Side-chain substitutions in a nanobody against NifB

The target is the bacterial nitrogenase molybdenum-iron cofactor biosynthesis protein NifB, possibly a single domain of it: MLIAVTSRDGREINQHFGHAERFLIYEVDGGDARLVDERKIERYCTGESDHSQRAHILSSIAGALVGCRALVCAQIGPGPLMELERLGLEAFTADGPIKATLVELAKVL

The starting binder is a nanobody, numbered sequentially along its chain: EVQLVESGGGQVETGGSLRLSCQASGSILNFLFMAWFRQRPGKEREFVATINLDGDSTTYGSSVKGRFTISRDNAKSTVYLQMNSLKPEDTAVYYCYAQGRLSKSWGQGTQVTVSS

In silico complex, binder last:
Amino acid sequence: MLIAVTSRDGREINQHFGHAERFLIYEVDGGDARLVDERKIERYCTGESDHSQRAHILSSIAGALVGCRALVCAQIGPGPLMELERLGLEAFTADGPIKATLVELAKVL
Amino acid sequence: EVQLVESGGGQVETGGSLRLSCQASGSILNFLFMAWFRQRPGKEREFVATINLDGDSTTYGSSVKGRFTISRDNAKSTVYLQMNSLKPEDTAVYYCYAQGRLSKSWGQGTQVTVSS
Repeated sequence: MLIAVTSRDGREINQHFGHAERFLIYEVDGGDARLVDERKIERYCTGESDHSQRAHILSSIAGALVGCRALVCAQIGPGPLMELERLGLEAFTADGPIKATLVELAKVL
Repeated sequence: EVQLVESGGGQVETGGSLRLSCQASGSILNFLFMAWFRQRPGKEREFVATINLDGDSTTYGSSVKGRFTISRDNAKSTVYLQMNSLKPEDTAVYYCYAQGRLSKSWGQGTQVTVSS
């Protein structure tokens, strides 16, 4: 299964959804997780965007996550969380080492 | 898996007040935040209020800001939504939500009906 993460350093899940400018895409299978892609996105939280611009950005973000079973980020607001779930993408919150965290999540998916 | 049970819904007149409760089956200190959502008739589920459980920071949807207050009682494993100055457009099923580390839970919902 494919799981997307937000990360500043490519080692830990340590980035807020709204501040991410890319997703790291991992394939998680049989107790292992490996990086398979990196997908650039527009940052969701700019502080100056109106509601219609945020909806457009979130739709673009959902498109970048095509084929992903889930997203894991350090924090995500309830608004974007609900929108992603409406689009069929489950969002989870955690911090810590990427690979160990994704293996743990895959057990409950 | 943590279960969430909402209560306190019912019928109230315009301008009235209700307090919703959401009781968790375990400690709410294990969550990163808890929130209330609602689904109005014929509408999508929408955000109402959230409380971060690491510092009591709160955020509200624009349609309820100034009228609704989210709060918590950790000893009772409960989050509250105080709803004041209720309007007919607040009529909805209200859902409790909790997000922890790699976990999330939804309540079953409680109906709030505000009559004219």

All structures here are computed models, and all binding outcomes are predictions drawn from them, not measurements.

The first candidate puts asparagine in place of the binder's Leu32, in CDR1, and phenylalanine in place of Tyr97, in CDR3. With these substitutions, predicted association with the target improves. Leu32 merely rests against the target's Thr93, whereas the asparagine amide forms a hydrogen bond with it. Phe97 keeps the contact with the target's Leu81 while shedding a hydroxyl that may suit this nonpolar neighbor poorly. Either change could be responsible, and both enter the running best.

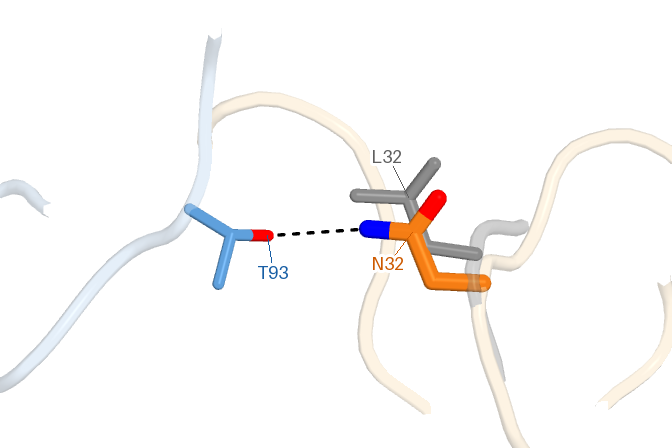
Asparagine in place of Leu32 beside the target's Thr93, with the old side chain gray, the new one orange and the target blue. Dashes in these pictures mark polar contacts in a single prediction; the text goes by what most predictions agree on, which may be fewer bonds.

The variant with tyrosine in place of Arg101, in CDR3, shows a predicted loss of affinity. Both side chains touch the target's Ala94, but only arginine can form the salt bridge with the target's Glu104. A hydrogen bond from the binder's Gln99 to the target's Thr93 also disappears. The missing charge pair is the likelier cause, and Arg101 stays.

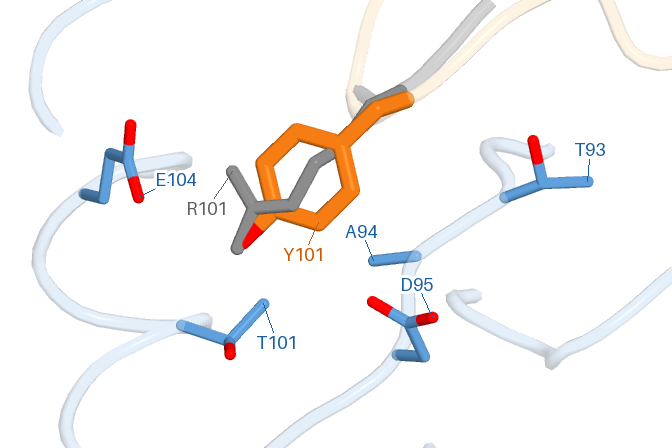
Tyrosine in place of Arg101, with the target's Ala94 and Glu104.

Our model estimates that valine in place of Leu102, also in CDR3, greatly diminishes binding. Leucine makes a backbone-to-backbone hydrogen bond with the target's Thr93 and nestles among its Ala94, Thr101, Glu104 and Leu105. The valine variant cannot be placed reliably on the target. Being shorter and branched closer to the backbone, valine probably fits this site poorly.

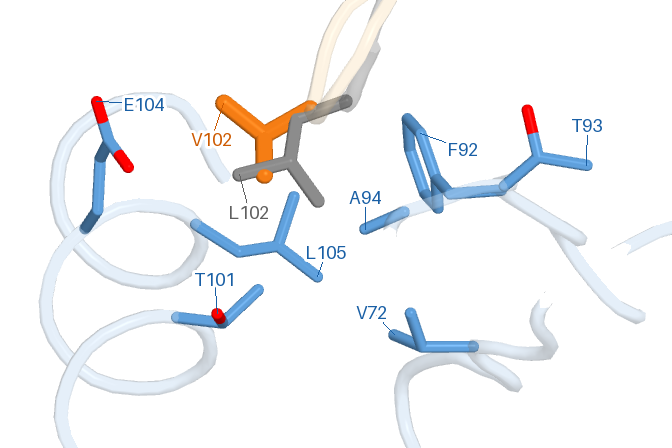
Valine in place of Leu102, with the target's Thr93, Ala94, Thr101, Glu104 and Leu105.

The binder is next changed by tryptophan in place of Phe97 and asparagine in place of Leu102. What follows for predicted binding is severe impairment, with no dependable model of the complex. Tryptophan might crowd the target's Leu81, and asparagine brings a polar amide where leucine offers a hydrocarbon surface. Their effects cannot be separated, and neither is kept.

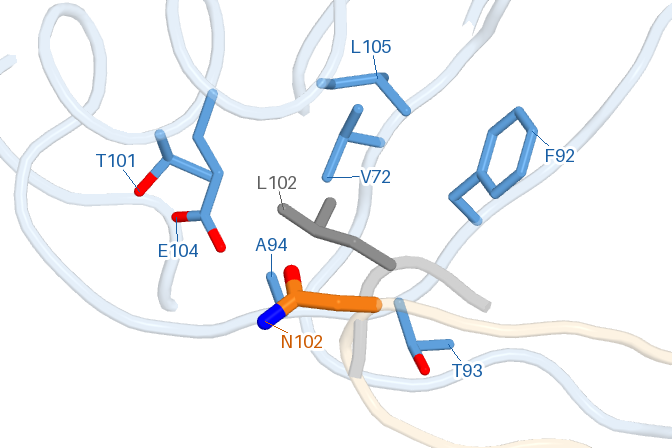
Asparagine in place of Leu102 near the target's Ala94 and Leu105, with the variant laid onto the earlier design's pose.

With isoleucine in place of Leu53, in CDR2, predicted association seems to hold. Neither residue makes lasting contact with the target, so exchanging these isomers plausibly matters little. The hydrogen bond from the binder's Gln99 to the target's Thr93 drops out here too, suggesting that it is dispensable in this design. The running best keeps Leu53.

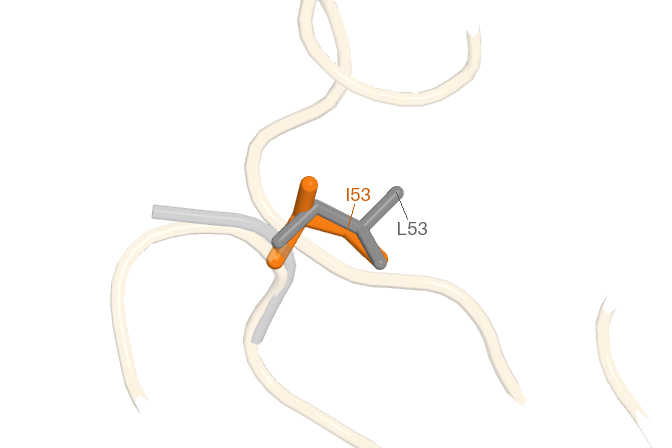
Isoleucine in place of Leu53, with no target residue close enough to draw.

The variant with tryptophan in place of Leu102 shows a large predicted loss of affinity. It settles into no trustworthy position on the target. The indole ring is hydrophobic, but may be too bulky for the space between the target's Ala94 and Leu105. Since a smaller side chain also fares badly, this site appears to select for shape, and leucine remains.

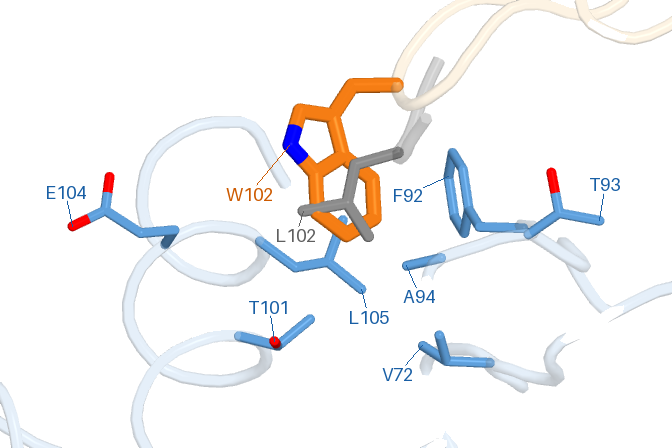
Tryptophan in place of Leu102, with the target's Ala94, Thr101, Glu104 and Leu105.

Our model estimates that tyrosine in place of Phe33, in CDR1, boosts binding. Both rings lie against the target's Pro78, a common pairing of aromatic ring and proline. Tyrosine adds a hydroxyl, but no new contact appears to explain the gain. Tyr33 joins the running best.

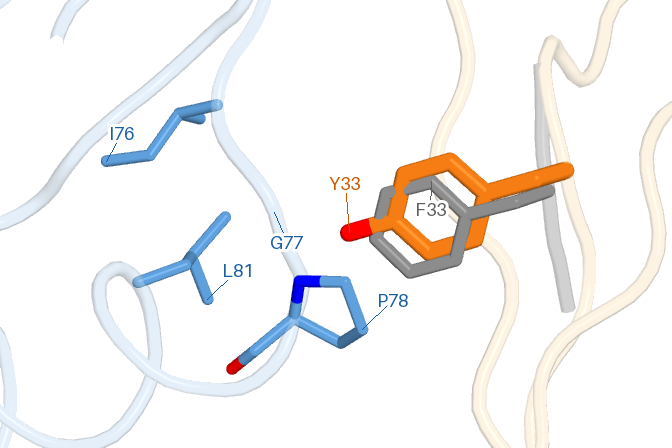
Tyrosine in place of Phe33, with the target's Ile76, Gly77, Pro78 and Leu81.

Now the binder takes tyrosine in place of Phe97 and lysine in place of Arg101. The predicted result is a steep decline in binding, and the arrangement of the complex becomes uncertain. Tyrosine returns a hydroxyl to the neighborhood of the target's Leu81. Lysine keeps the positive charge, but its shorter side chain may pair less well with the target's Glu104. Either could be at fault, and both are dropped.

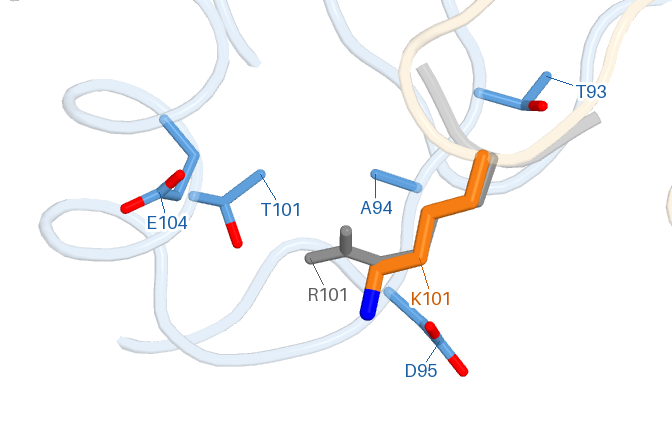
Lysine in place of Arg101, with the target's Ala94, Asp95 and Glu104.

With tryptophan in place of Tyr33 and asparagine in place of Gly100, in CDR3, predicted association deteriorates sharply. No reliable binding mode emerges. In the running best, Gly100 hydrogen-bonds through its backbone to the target's Thr93, and a side chain could obstruct so close an approach. The larger ring at position 33 could equally upset the fit against the target's Pro78. The running best is unchanged.

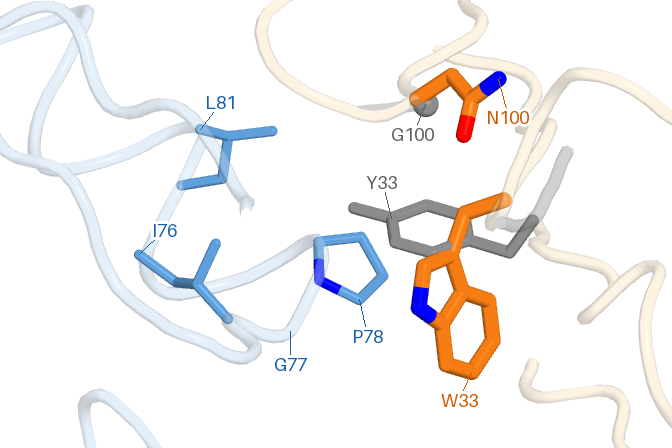
The candidate with tryptophan in place of Tyr33 and asparagine in place of Gly100, shown with the target's Ile76, Pro78 and Leu81.

The variant with tryptophan in place of Leu102 and arginine in place of Lys104, in CDR3, shows a large drop in predicted affinity. Its position on the target is unresolved. The binder's Lys104 normally forms salt bridges with the target's Glu85 and Glu90, hydrogen-bonds to the backbone of Ala91, and touches Leu81 and Phe92. Because Trp102 is already very damaging alone, this discarded candidate says little about arginine.

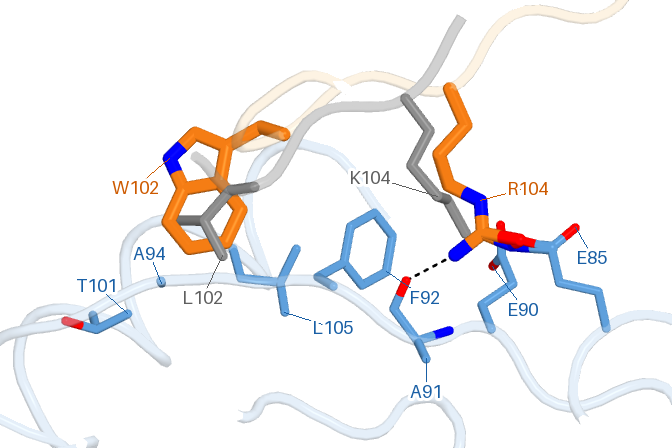
Tryptophan in place of Leu102 and arginine in place of Lys104, with the target's Glu85, Glu90, Phe92 and Leu105.

Our model estimates that asparagine in place of Thr50, in CDR2, together with aspartate in place of Gly100, greatly weakens binding. The complex cannot be modeled with confidence. Thr50 is one of several binder residues around the target's Pro78, and asparagine lacks its methyl group. Aspartate adds bulk and charge where the binder's backbone meets the target's Thr93. Both are plausible causes, and neither is retained.

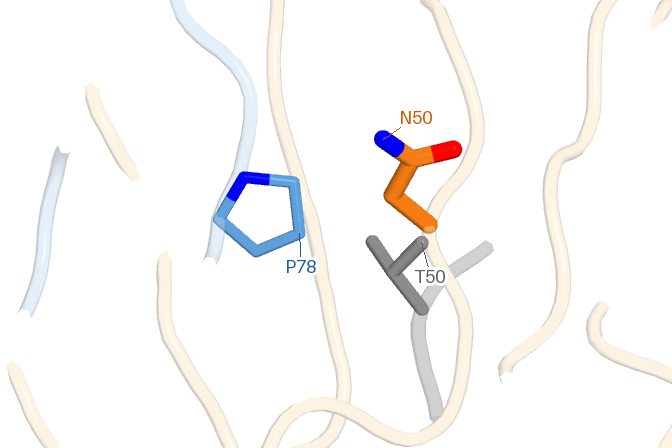
Asparagine in place of Thr50, beside the target's Pro78.

The next changes are asparagine in place of Tyr33 and aspartate in place of Leu102. Predicted binding suffers heavily, and no credible placement is found. The first removes the ring that covers the target's Pro78. The second puts a negative charge near the target's Leu105 and Glu104, where both burial and repulsion could be costly. The pair is set aside.

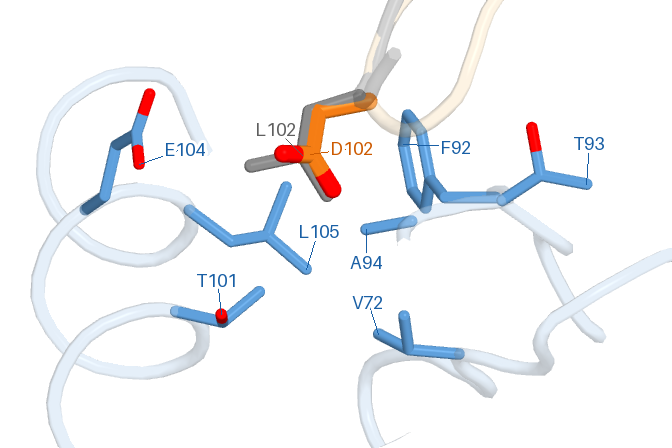
Aspartate in place of Leu102 near the target's Glu104 and Leu105, with the variant laid onto the earlier design's pose.

With tyrosine in place of Leu102 and valine in place of Lys104, modeled association falls off greatly. The model cannot say where this binder sits. Tyrosine may be too large for the leucine site, as tryptophan seems to be, and valine cannot form salt bridges with the target's Glu85 and Glu90. Their separate costs are unknown, and the running best stands.

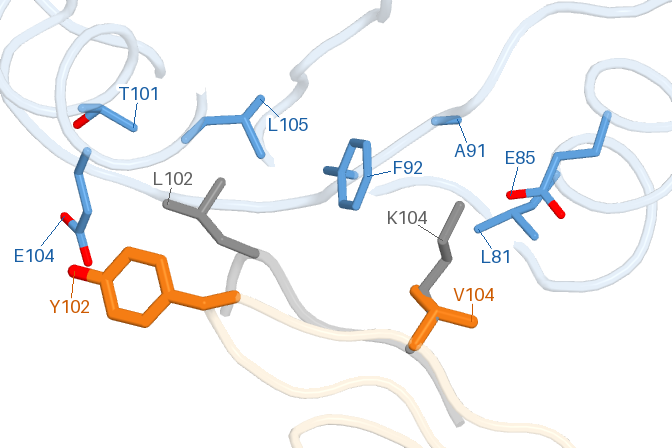
Tyrosine in place of Leu102 and valine in place of Lys104 near the target's Glu85, Phe92 and Leu105, laid onto the earlier design's pose.

The variant with alanine in place of Gln99, in CDR3, and serine in place of Lys104 gives a large predicted affinity loss. It yields no convincing complex. Alanine shortens a side chain that leans on the target's Thr93, while serine has neither the charge nor the reach that lysine offers the two target glutamates. Leu102 is intact, so preserving it is evidently not enough. Neither substitution is carried forward.

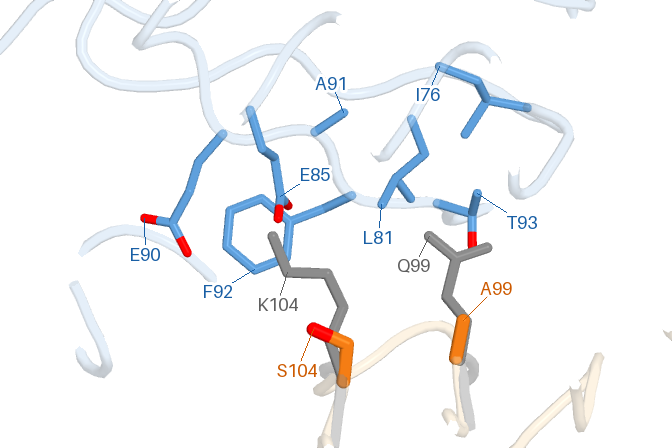
Alanine in place of Gln99 and serine in place of Lys104 near the target's Glu85, Glu90 and Thr93, laid onto the earlier design's pose.

Our model estimates that histidine in place of Arg101, with lysine in place of Leu102, strongly diminishes binding. The binder adopts a different pose. His101 hydrogen-bonds to the backbone of the target's Glu85, and Lys102 finds no lasting partner. That new bond apparently cannot replace the arginine's salt bridge and the leucine's many contacts, so the original pair stays.

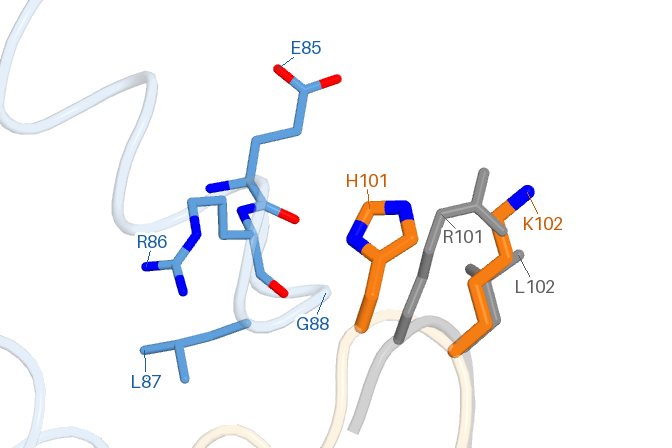
Histidine in place of Arg101 and lysine in place of Leu102 near the target's Glu85 and Arg86, with the old binder laid onto the new pose.

The binder is then altered by histidine in place of Gln99. The predicted consequence is weaker binding. Glutamine touches only the target's Thr93, whereas histidine also reaches Leu81 and Phe92 and hydrogen-bonds to the backbone of Ala91. However, the binder's Lys104 loses its own bond to that backbone. Histidine may be competing with a better partner, a reminder that extra contacts need not help. It is not adopted.

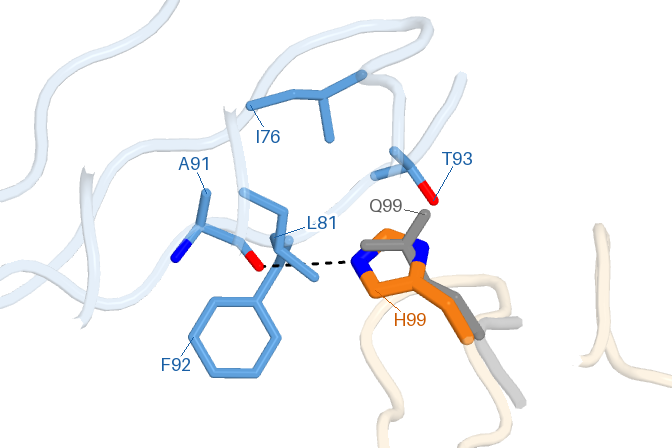
Histidine in place of Gln99, with the target's Leu81, Ala91, Phe92 and Thr93.

With aspartate in place of Gly55, in CDR2, and glutamate in place of Gln99, predicted association improves greatly. Glutamate, close to glutamine in shape, keeps the contact with the target's Thr93 and adds a hydrogen bond to it. The binder's Tyr33 also gains a hydrogen bond to the backbone of the target's Ile76. Position 55 has no persistent target contact before or after, which makes Glu99 the more obvious explanation, though it is not tested alone. Both enter the running best.

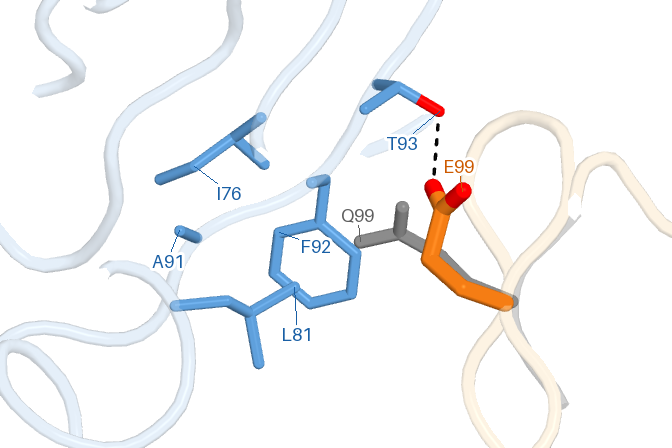
Glutamate in place of Gln99, with the target's Ile76, Leu81, Phe92 and Thr93.

The variant with arginine in place of Gly100 and serine in place of Lys104 shows a major loss of predicted affinity. Its placement is unreliable. Arginine adds a long side chain at the backbone contact with the target's Thr93, and serine gives up the salt bridges to the target's Glu85 and Glu90. A positive charge elsewhere in the loop does not rescue this candidate, and it is dropped.

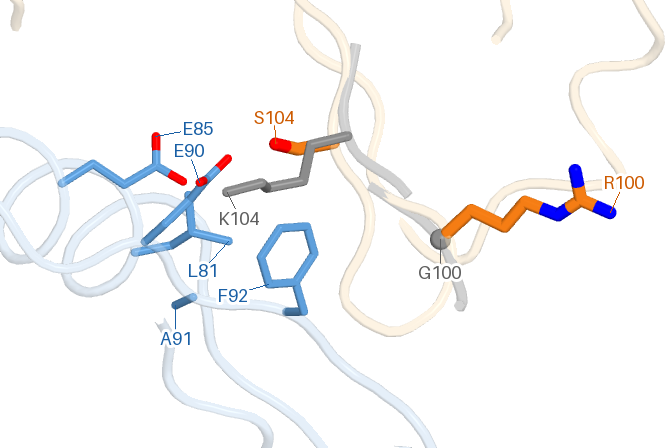
Arginine in place of Gly100 and serine in place of Lys104 near the target's Glu85, Glu90 and Phe92, laid onto the earlier design's pose.

Our model estimates that tyrosine in place of Phe97, this time alone, greatly reduces binding. The ring still meets the target's Leu81, but the binder's Lys104 no longer does, and its Tyr33 loses the bond to the target's Ile76 backbone. The hydroxyl seems to disturb neighboring contacts. This suggests that Phe97 contributes to the first candidate's predicted gain, and it stays.

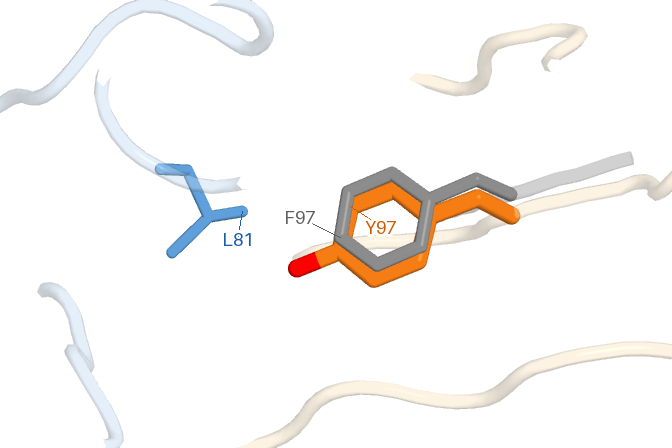
Tyrosine in place of Phe97, beside the target's Leu81.

The best design overall carries Asn32, Tyr33, Asp55, Phe97 and Glu99. It has a confidently modeled interface and is predicted to bind far better than the starting nanobody. Its sequence is: EVQLVESGGGQVETGGSLRLSCQASGSILNFNYMAWFRQRPGKEREFVATINLDDDSTTYGSSVKGRFTISRDNAKSTVYLQMNSLKPEDTAVYYCFAEGRLSKSWGQGTQVTVSS

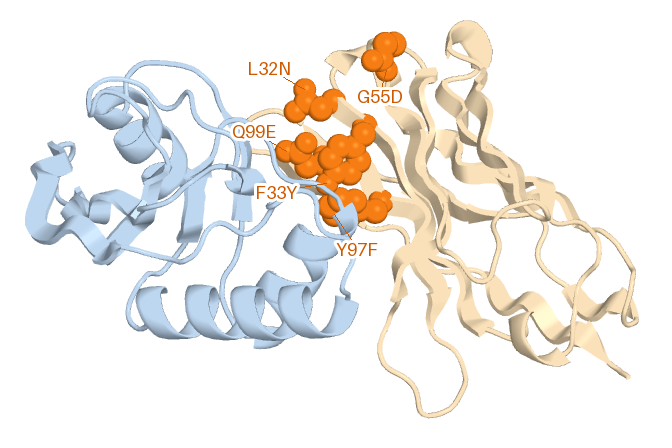
The whole final complex, with the target pale blue, the binder pale orange and the side chains that differ from the start as orange spheres.

Against this target, the predictions favor a binder that lays CDR3 along the strand containing the target's Thr93. The binder's Gly100 and Leu102 bond to that residue through their backbones, while Asn32 and Glu99 supply further hydrogen bonds. Position 102 appears to need leucine's shape, since valine and tryptophan are each very costly alone. Glycine looks safest at 100, although its replacements all come with a second substitution.

The predictions also favor positive charges facing the target's glutamates: the binder's Arg101 opposite Glu104, and its Lys104 between Glu85 and Glu90. The evidence for that lysine rests on its contacts and on paired substitutions.

On the target's neighboring helix, the favored surface is largely aromatic, with the binder's Tyr33 against Pro78 and its Phe97 against Leu81. The binder's Ala35, Phe37, Phe47 and Thr50 complete the cover of Pro78, its Phe37, Arg45 and Trp106 meet Met82, and its Glu44 pairs with Arg86. The changes to avoid, by these predictions, are resizing Leu102, removing the charge at 101, placing histidine at 99 and adding a hydroxyl at 97, even though the same hydroxyl is favored at 33.